The target is a MarR family winged helix-turn-helix transcriptional regulator from Lactobacillaceae.

Target sequence: MNILRAEKKMLSNSEYNDLSPKDLHLIHLIGKMETITVSNLASSVGTTKSTITKSINILFKKGYVIRRRNLSDRRYVYISLSKKGITLFNINDKLHDQIINKLLEEFNEREKEKFKNGILSINTELLNYI

Starting nanobody, numbered sequentially: QVQLQESGGGLVQAGGSLRLSCAASGTDIYFHDSGWYRQAPGKERELVASIISRRIITYADSVKGRFTISRDNAKNTVYLQMNSLKPEDTAVYYCAVLPSYYPGDPDDYIYWGQGTQVTVSS

All structures and binding outcomes here are computed predictions, not measurements.

## Variant 1

Binder Ala96 grazes target Leu71, and Pro99 makes a backbone hydrogen bond to target Arg69, both from CDR3. Would one expect p.Ala96Arg/p.Pro99Thr to bind less well than the parent sequence?

Result: Yes, much weaker binding is anticipated, and no reliable pose emerges. Arginine may crowd the site, or losing proline may loosen the loop.

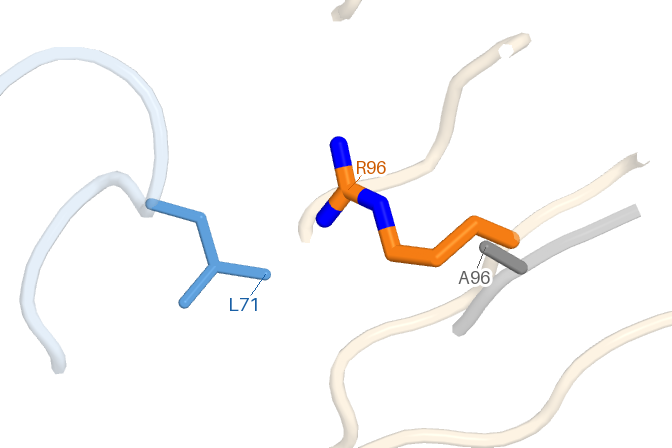
Close-up of p.Ala96Arg by target Leu71, with the old side chain gray, the new one orange and the target blue. These views use one predicted model apiece and draw its polar contacts as dashes; the description keeps to bonds found in a majority of the models.

## Variant 2

Binder Phe31 (CDR1) rests against target Ile66, Ser82, Lys83 and Ile86, while Asp108 (CDR3) forms a salt bridge with target Arg69. Is p.Phe31Met/p.Asp108Tyr worse at binding than the parent?

Result: Yes, far worse by prediction, with no dependable placement. Losing either the aromatic packing or the charge pair could be responsible.

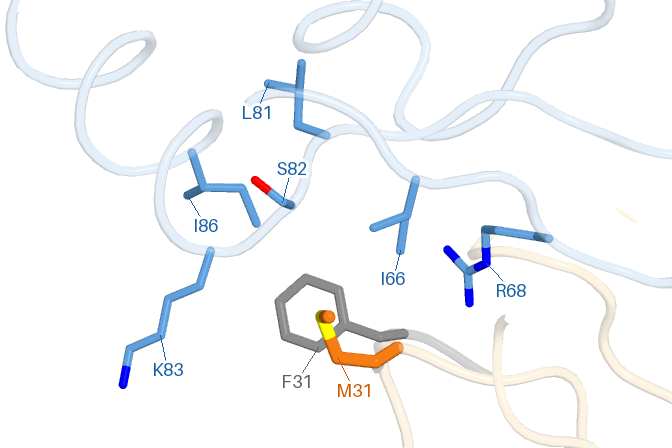
p.Phe31Met overlaid on the parent's pose, near target Ile66, Ser82, Lys83 and Ile86.

## Variant 3

Binder Ser50 (CDR2) lies against target Leu71. Is p.Ser50Lys a good or bad idea for binding?

Result: A bad idea; predicted binding drops sharply and the docking is uncertain. A long, charged side chain probably fits poorly beside this hydrophobic leucine.

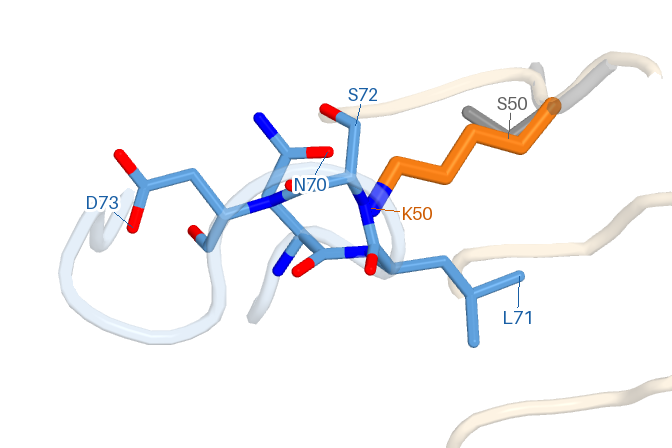
p.Ser50Lys overlaid on the parent's pose, near target Asn70, Leu71 and Ser72.

## Variant 4

Binder Tyr101 (CDR3) contacts target Phe60, Arg67 and Arg69, and hydrogen-bonds backbone to backbone with Arg67. Is binding better after p.Tyr101Ile, or not?

Result: Better, the prediction says, and this becomes the parent sequence. Ile101 keeps the backbone bond and the packing on target Phe60 and Arg67, giving up Arg69. Its beta-branched side chain may favor the extended shape that pairs with the target strand.

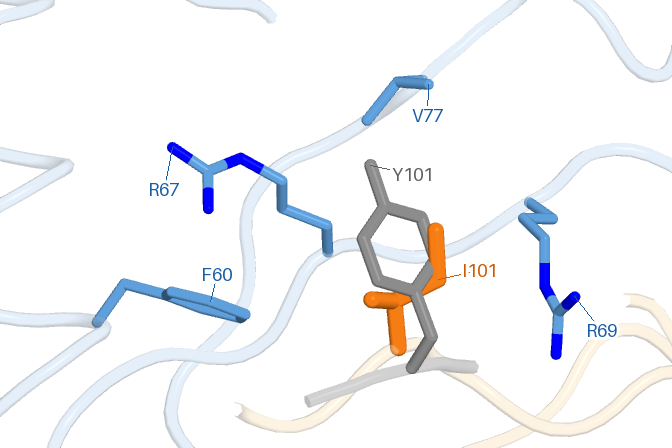
p.Tyr101Ile with target Phe60, Arg67 and Arg69.

## Variant 5

Binder Asp33 (CDR1) contacts target Asn70 and Leu71, hydrogen-bonding to the latter's backbone. Binder Ile52 (CDR2) meets target Thr35, Arg68, Asn70 and Tyr78. How does p.Asp33Ala/p.Ile52Leu compare with the parent in affinity?

Result: It is predicted to outperform the parent, and both substitutions carry forward. Ala33 only brushes the target, while Leu52 retains those packing partners except Thr35. Binder Ser50 gains a hydrogen bond to target Asn70 and binder Arg71 a salt bridge to target Glu34, although Ile101 leaves target Phe60. The interface may settle more comfortably, but neither substitution can be credited alone.

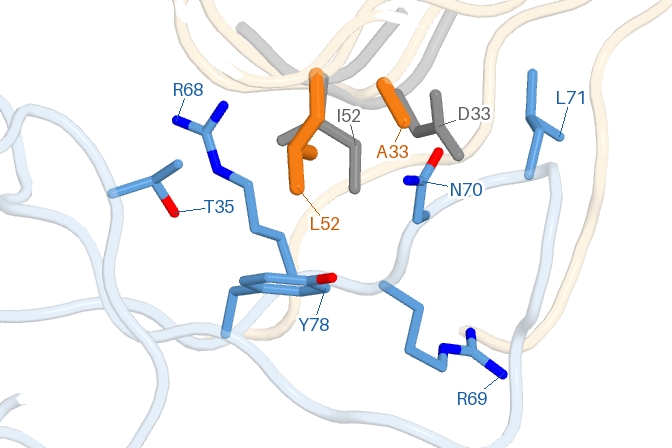
p.Asp33Ala/p.Ile52Leu with target Thr35, Arg68, Asn70, Leu71 and Tyr78.

## Variant 6

Binder Ser50 now touches target Asn70 and Leu71, and Ile101 pairs with target Arg67. Would one expect p.Ser50Leu/p.Ile101Leu to weaken binding?

Result: Yes, a large loss is anticipated, without a trustworthy pose. Together with the lysine result, this suggests little room at position 50, though Leu101 may contribute.

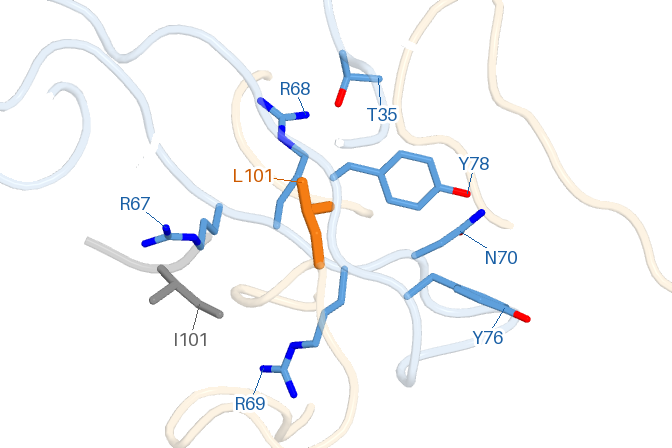
p.Ile101Leu overlaid on the parent's pose, near target Arg67, Arg68 and Arg69.

## Variant 7

Binder Gly35 (CDR1) skims target Leu71, and Asp108 forms salt bridges with target Arg69 and Arg74. Is p.Gly35Pro/p.Asp108Asn worse than the parent?

Result: Yes, much worse in the model, which cannot place it confidently. Proline may distort the binder's backbone, while asparagine removes a charge suited to those arginines.

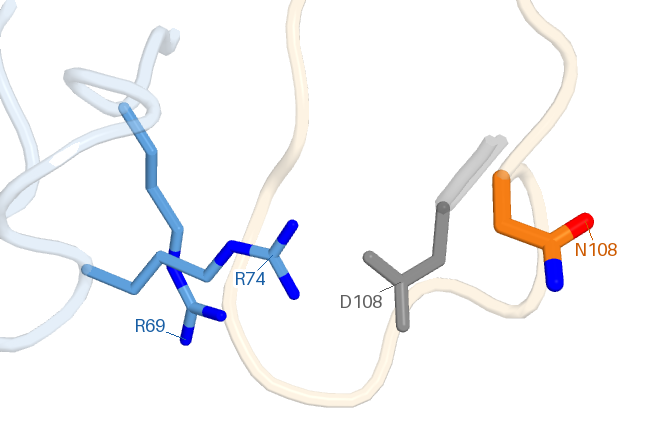
p.Asp108Asn with target Arg69 and Arg74.

## Variant 8

In CDR1, binder Tyr30 contacts target Glu34 and Ile86 and makes a backbone hydrogen bond to Arg68, while binder Ser34 grazes target Leu71. Is p.Tyr30Met/p.Ser34Arg a good or bad idea?

Result: A bad idea; computed binding falls steeply, leaving no convincing pose. Arginine may be too bulky at position 34, but its effect is not isolated.

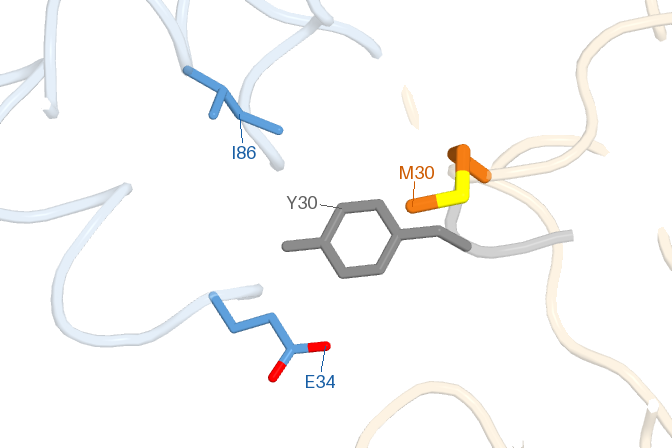
p.Tyr30Met overlaid on the parent's pose, near target Glu34 and Ile86.

## Variant 9

Binder Tyr30 lies against target Glu34 and Ile86, and Asp108 pairs with target Arg69 and Arg74. Is binding better after p.Tyr30Gln/p.Asp108Gln, or not?

Result: Not better; predicted binding is about unchanged, and the parent stays. Gln30 hardly reaches the target, and Gln108 hydrogen-bonds to target Arg69. Neither the ring nor the charge seems essential, which points toward the accompanying substitutions in earlier variants at these positions.

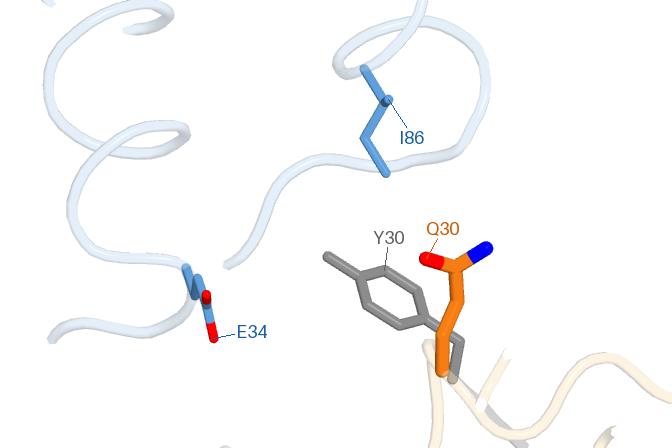
p.Tyr30Gln with target Glu34 and Ile86.

## Variant 10

Binder Ser53 (CDR2) contacts target Glu34 and Thr35, and Leu98 (CDR3) nestles against target Arg69, Leu71 and Arg74. How does p.Ser53His/p.Leu98Asp compare with the parent?

Result: Its predicted affinity falls far short. His53 hydrogen-bonds to target Glu34, Arg68 and Ser80, and Asp98 forms a salt bridge with target Arg74. However, binder framework residues Tyr37 and Leu47 lose target Leu71. The new polar bonds apparently cannot replace that hydrophobic packing.

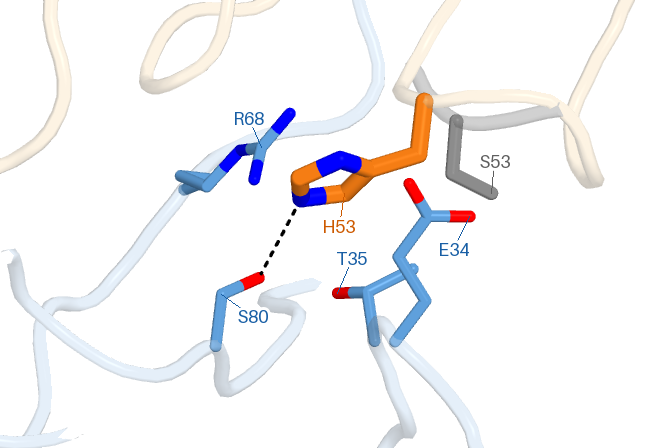
p.Ser53His with target Glu34, Thr35, Arg68 and Ser80.

## Variant 11

Binder Gly35 sits just within reach of target Leu71, and Ser100 (CDR3) rests on target Ile66. Would one expect p.Gly35Gln/p.Ser100Asn to bind less well?

Result: Yes, far weaker binding is expected, and the pose is unresolved. Both substitutions add polar bulk near hydrophobic target residues, so either may be a poor fit.

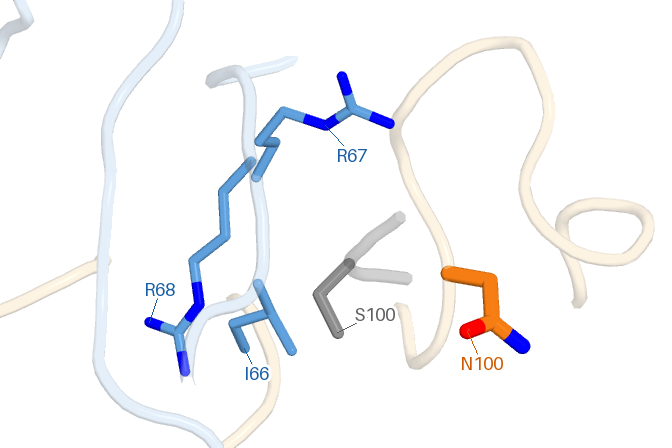
p.Ser100Asn with target Ile66, Arg67 and Arg68.

## Variant 12

Binder Arg55 (CDR2) hydrogen-bonds to the backbone of target Lys32, and Tyr102 (CDR3) leans on target Ile66. Is p.Arg55Thr/p.Tyr102Glu worse than the parent?

Result: No, they are predicted to be comparable, and the parent is kept. Thr55 has no lasting contact, Glu102 still meets target Ile66, and Ile101 regains target Phe60. Both original side chains seem replaceable.

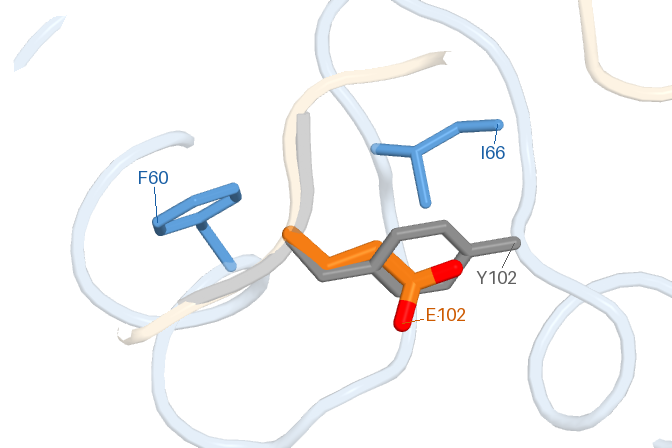
p.Tyr102Glu with target Phe60 and Ile66.

## Variant 13

Binder Thr58 (CDR2) touches target Ser72, and Ser100 touches target Ile66. Is p.Thr58Asn/p.Ser100Ala a good or bad idea?

Result: A good idea; predicted affinity rises, making this the new parent. Asn58 hydrogen-bonds to target Asn70 and Ser72, while Ala100 packs against target Ile66 and Arg68. An amide plausibly suits the polar loop and a methyl group the strand surface, though their contributions cannot be separated.

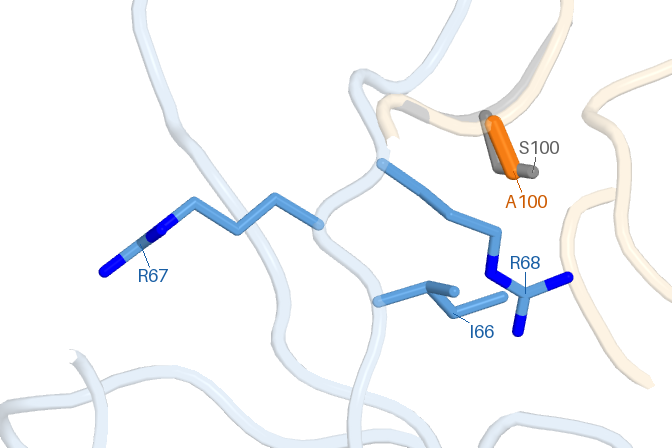
p.Ser100Ala with target Ile66, Arg67 and Arg68.

## Variant 14

Binder Ser53 lightly touches target Glu34, Thr35 and Arg68, and Tyr102 rests on target Ile66. Is binding better after p.Ser53Arg/p.Tyr102Gln, or not?

Result: No, it is modelled as much worse. Gln102 keeps its contact. Arg53 hydrogen-bonds to the backbone of target Glu34 but brings positive charge close to target Arg68. Binder Leu52 loses its backbone bond to that arginine, and Tyr37 loses target Leu71. Crowding and repulsion at position 53 are the likelier causes.

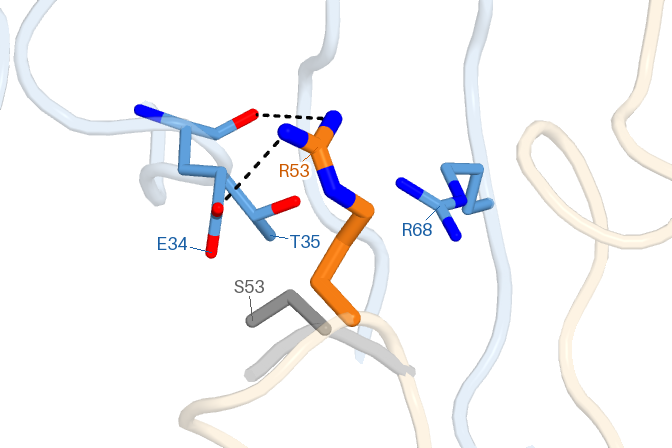
p.Ser53Arg with target Glu34, Thr35 and Arg68.

## Variant 15

Binder Gly35 grazes target Leu71, and Asn58 hydrogen-bonds to target Asn70 and Ser72. How does p.Gly35Ser/p.Asn58Asp compare with the parent?

Result: It falls short in predicted affinity. Both new residues keep the old contacts, but binder Tyr37 and Leu47 lose target Leu71, and binder Asp107 loses its salt bridge to target Arg69. Even a small side chain at position 35 may disturb the fit, although the new charge at 58 could too.

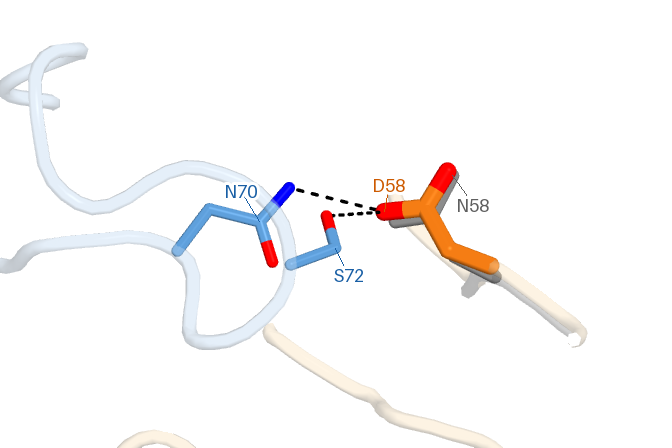
p.Asn58Asp with target Asn70 and Ser72.

## Variant 16

Binder Tyr102 lies on target Ile66. Would one expect p.Tyr102Arg to bind less well than the parent?

Result: No, comparable binding is anticipated, and the parent stands. Arg102 still contacts target Ile66, although binder Asp107 loses its bridge to target Arg69. Since glutamate is also tolerated, charge here probably matters little.

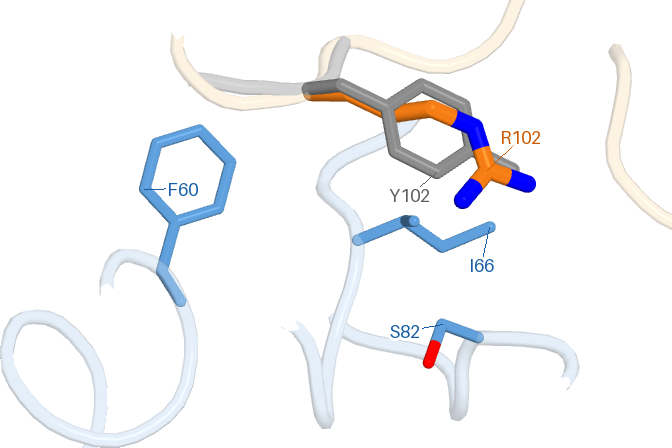
p.Tyr102Arg with target Phe60, Ile66 and Ser82.

## Variant 17

Binder Ser34 makes glancing contact with target Leu71. Is p.Ser34Thr worse than the parent?

Result: No, their predicted binding is similar, and the substitution is not kept. Thr34 makes the same faint contact, so its extra methyl group seems to add little.

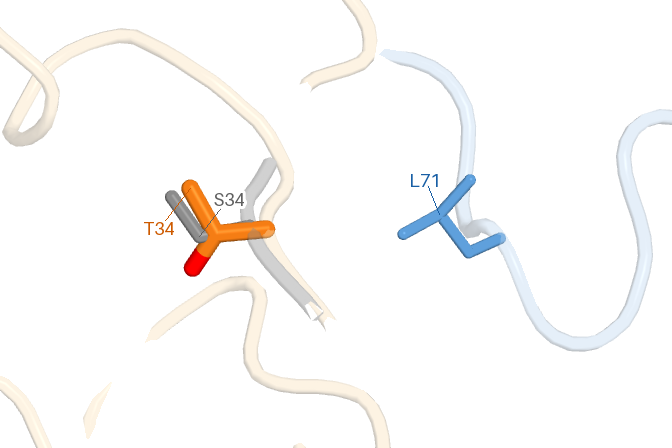
p.Ser34Thr with target Leu71.

## What the target wants

The best design carries p.Asp33Ala/p.Ile52Leu/p.Thr58Asn/p.Ser100Ala/p.Tyr101Ile. It is predicted to bind far better than the starting nanobody, with moderate confidence in the interface.

Final sequence: QVQLQESGGGLVQAGGSLRLSCAASGTDIYFHASGWYRQAPGKERELVASILSRRIINYADSVKGRFTISRDNAKNTVYLQMNSLKPEDTAVYYCAVLPAIYPGDPDDYIYWGQGTQVTVSS

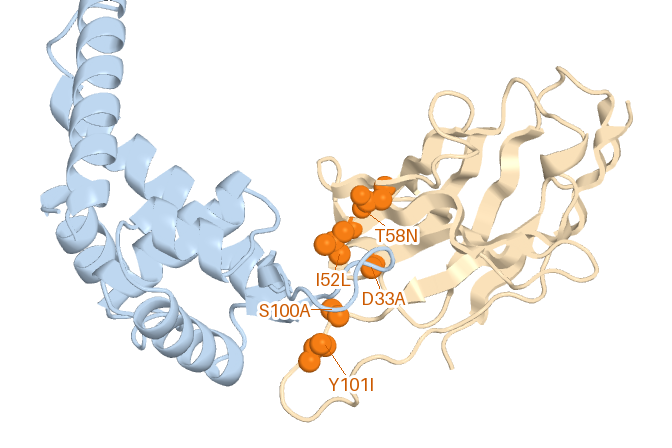
The final complex, with the target pale blue, the binder pale orange and substituted side chains as orange spheres.

The predictions favor a snug, largely hydrophobic pocket for target Leu71, formed by binder Tyr37, Leu47, Leu98 and Ile110, with small residues at 33, 34, 35 and 50. Along the target's Ile66–Arg68 strand, they favor backbone hydrogen bonds supported by nonpolar side chains: binder Phe31, Leu52, Ala100 and Ile101. Only isoleucine at 101 shows a gain on its own.

Around this core, binder Asn58 suits target Asn70 and Ser72. Binder Arg54 pairs with target Glu34, and binder Asp107 and Asp108 with target Arg69 and Arg74. Binder positions 30, 55, 102 and 108 tolerate some change.

The predictions argue against lysine at 50 and, from paired substitutions only, against replacing Gly35, adding bulk at 34, 50 or 53, or trading the packing around target Leu71 for extra polar bonds.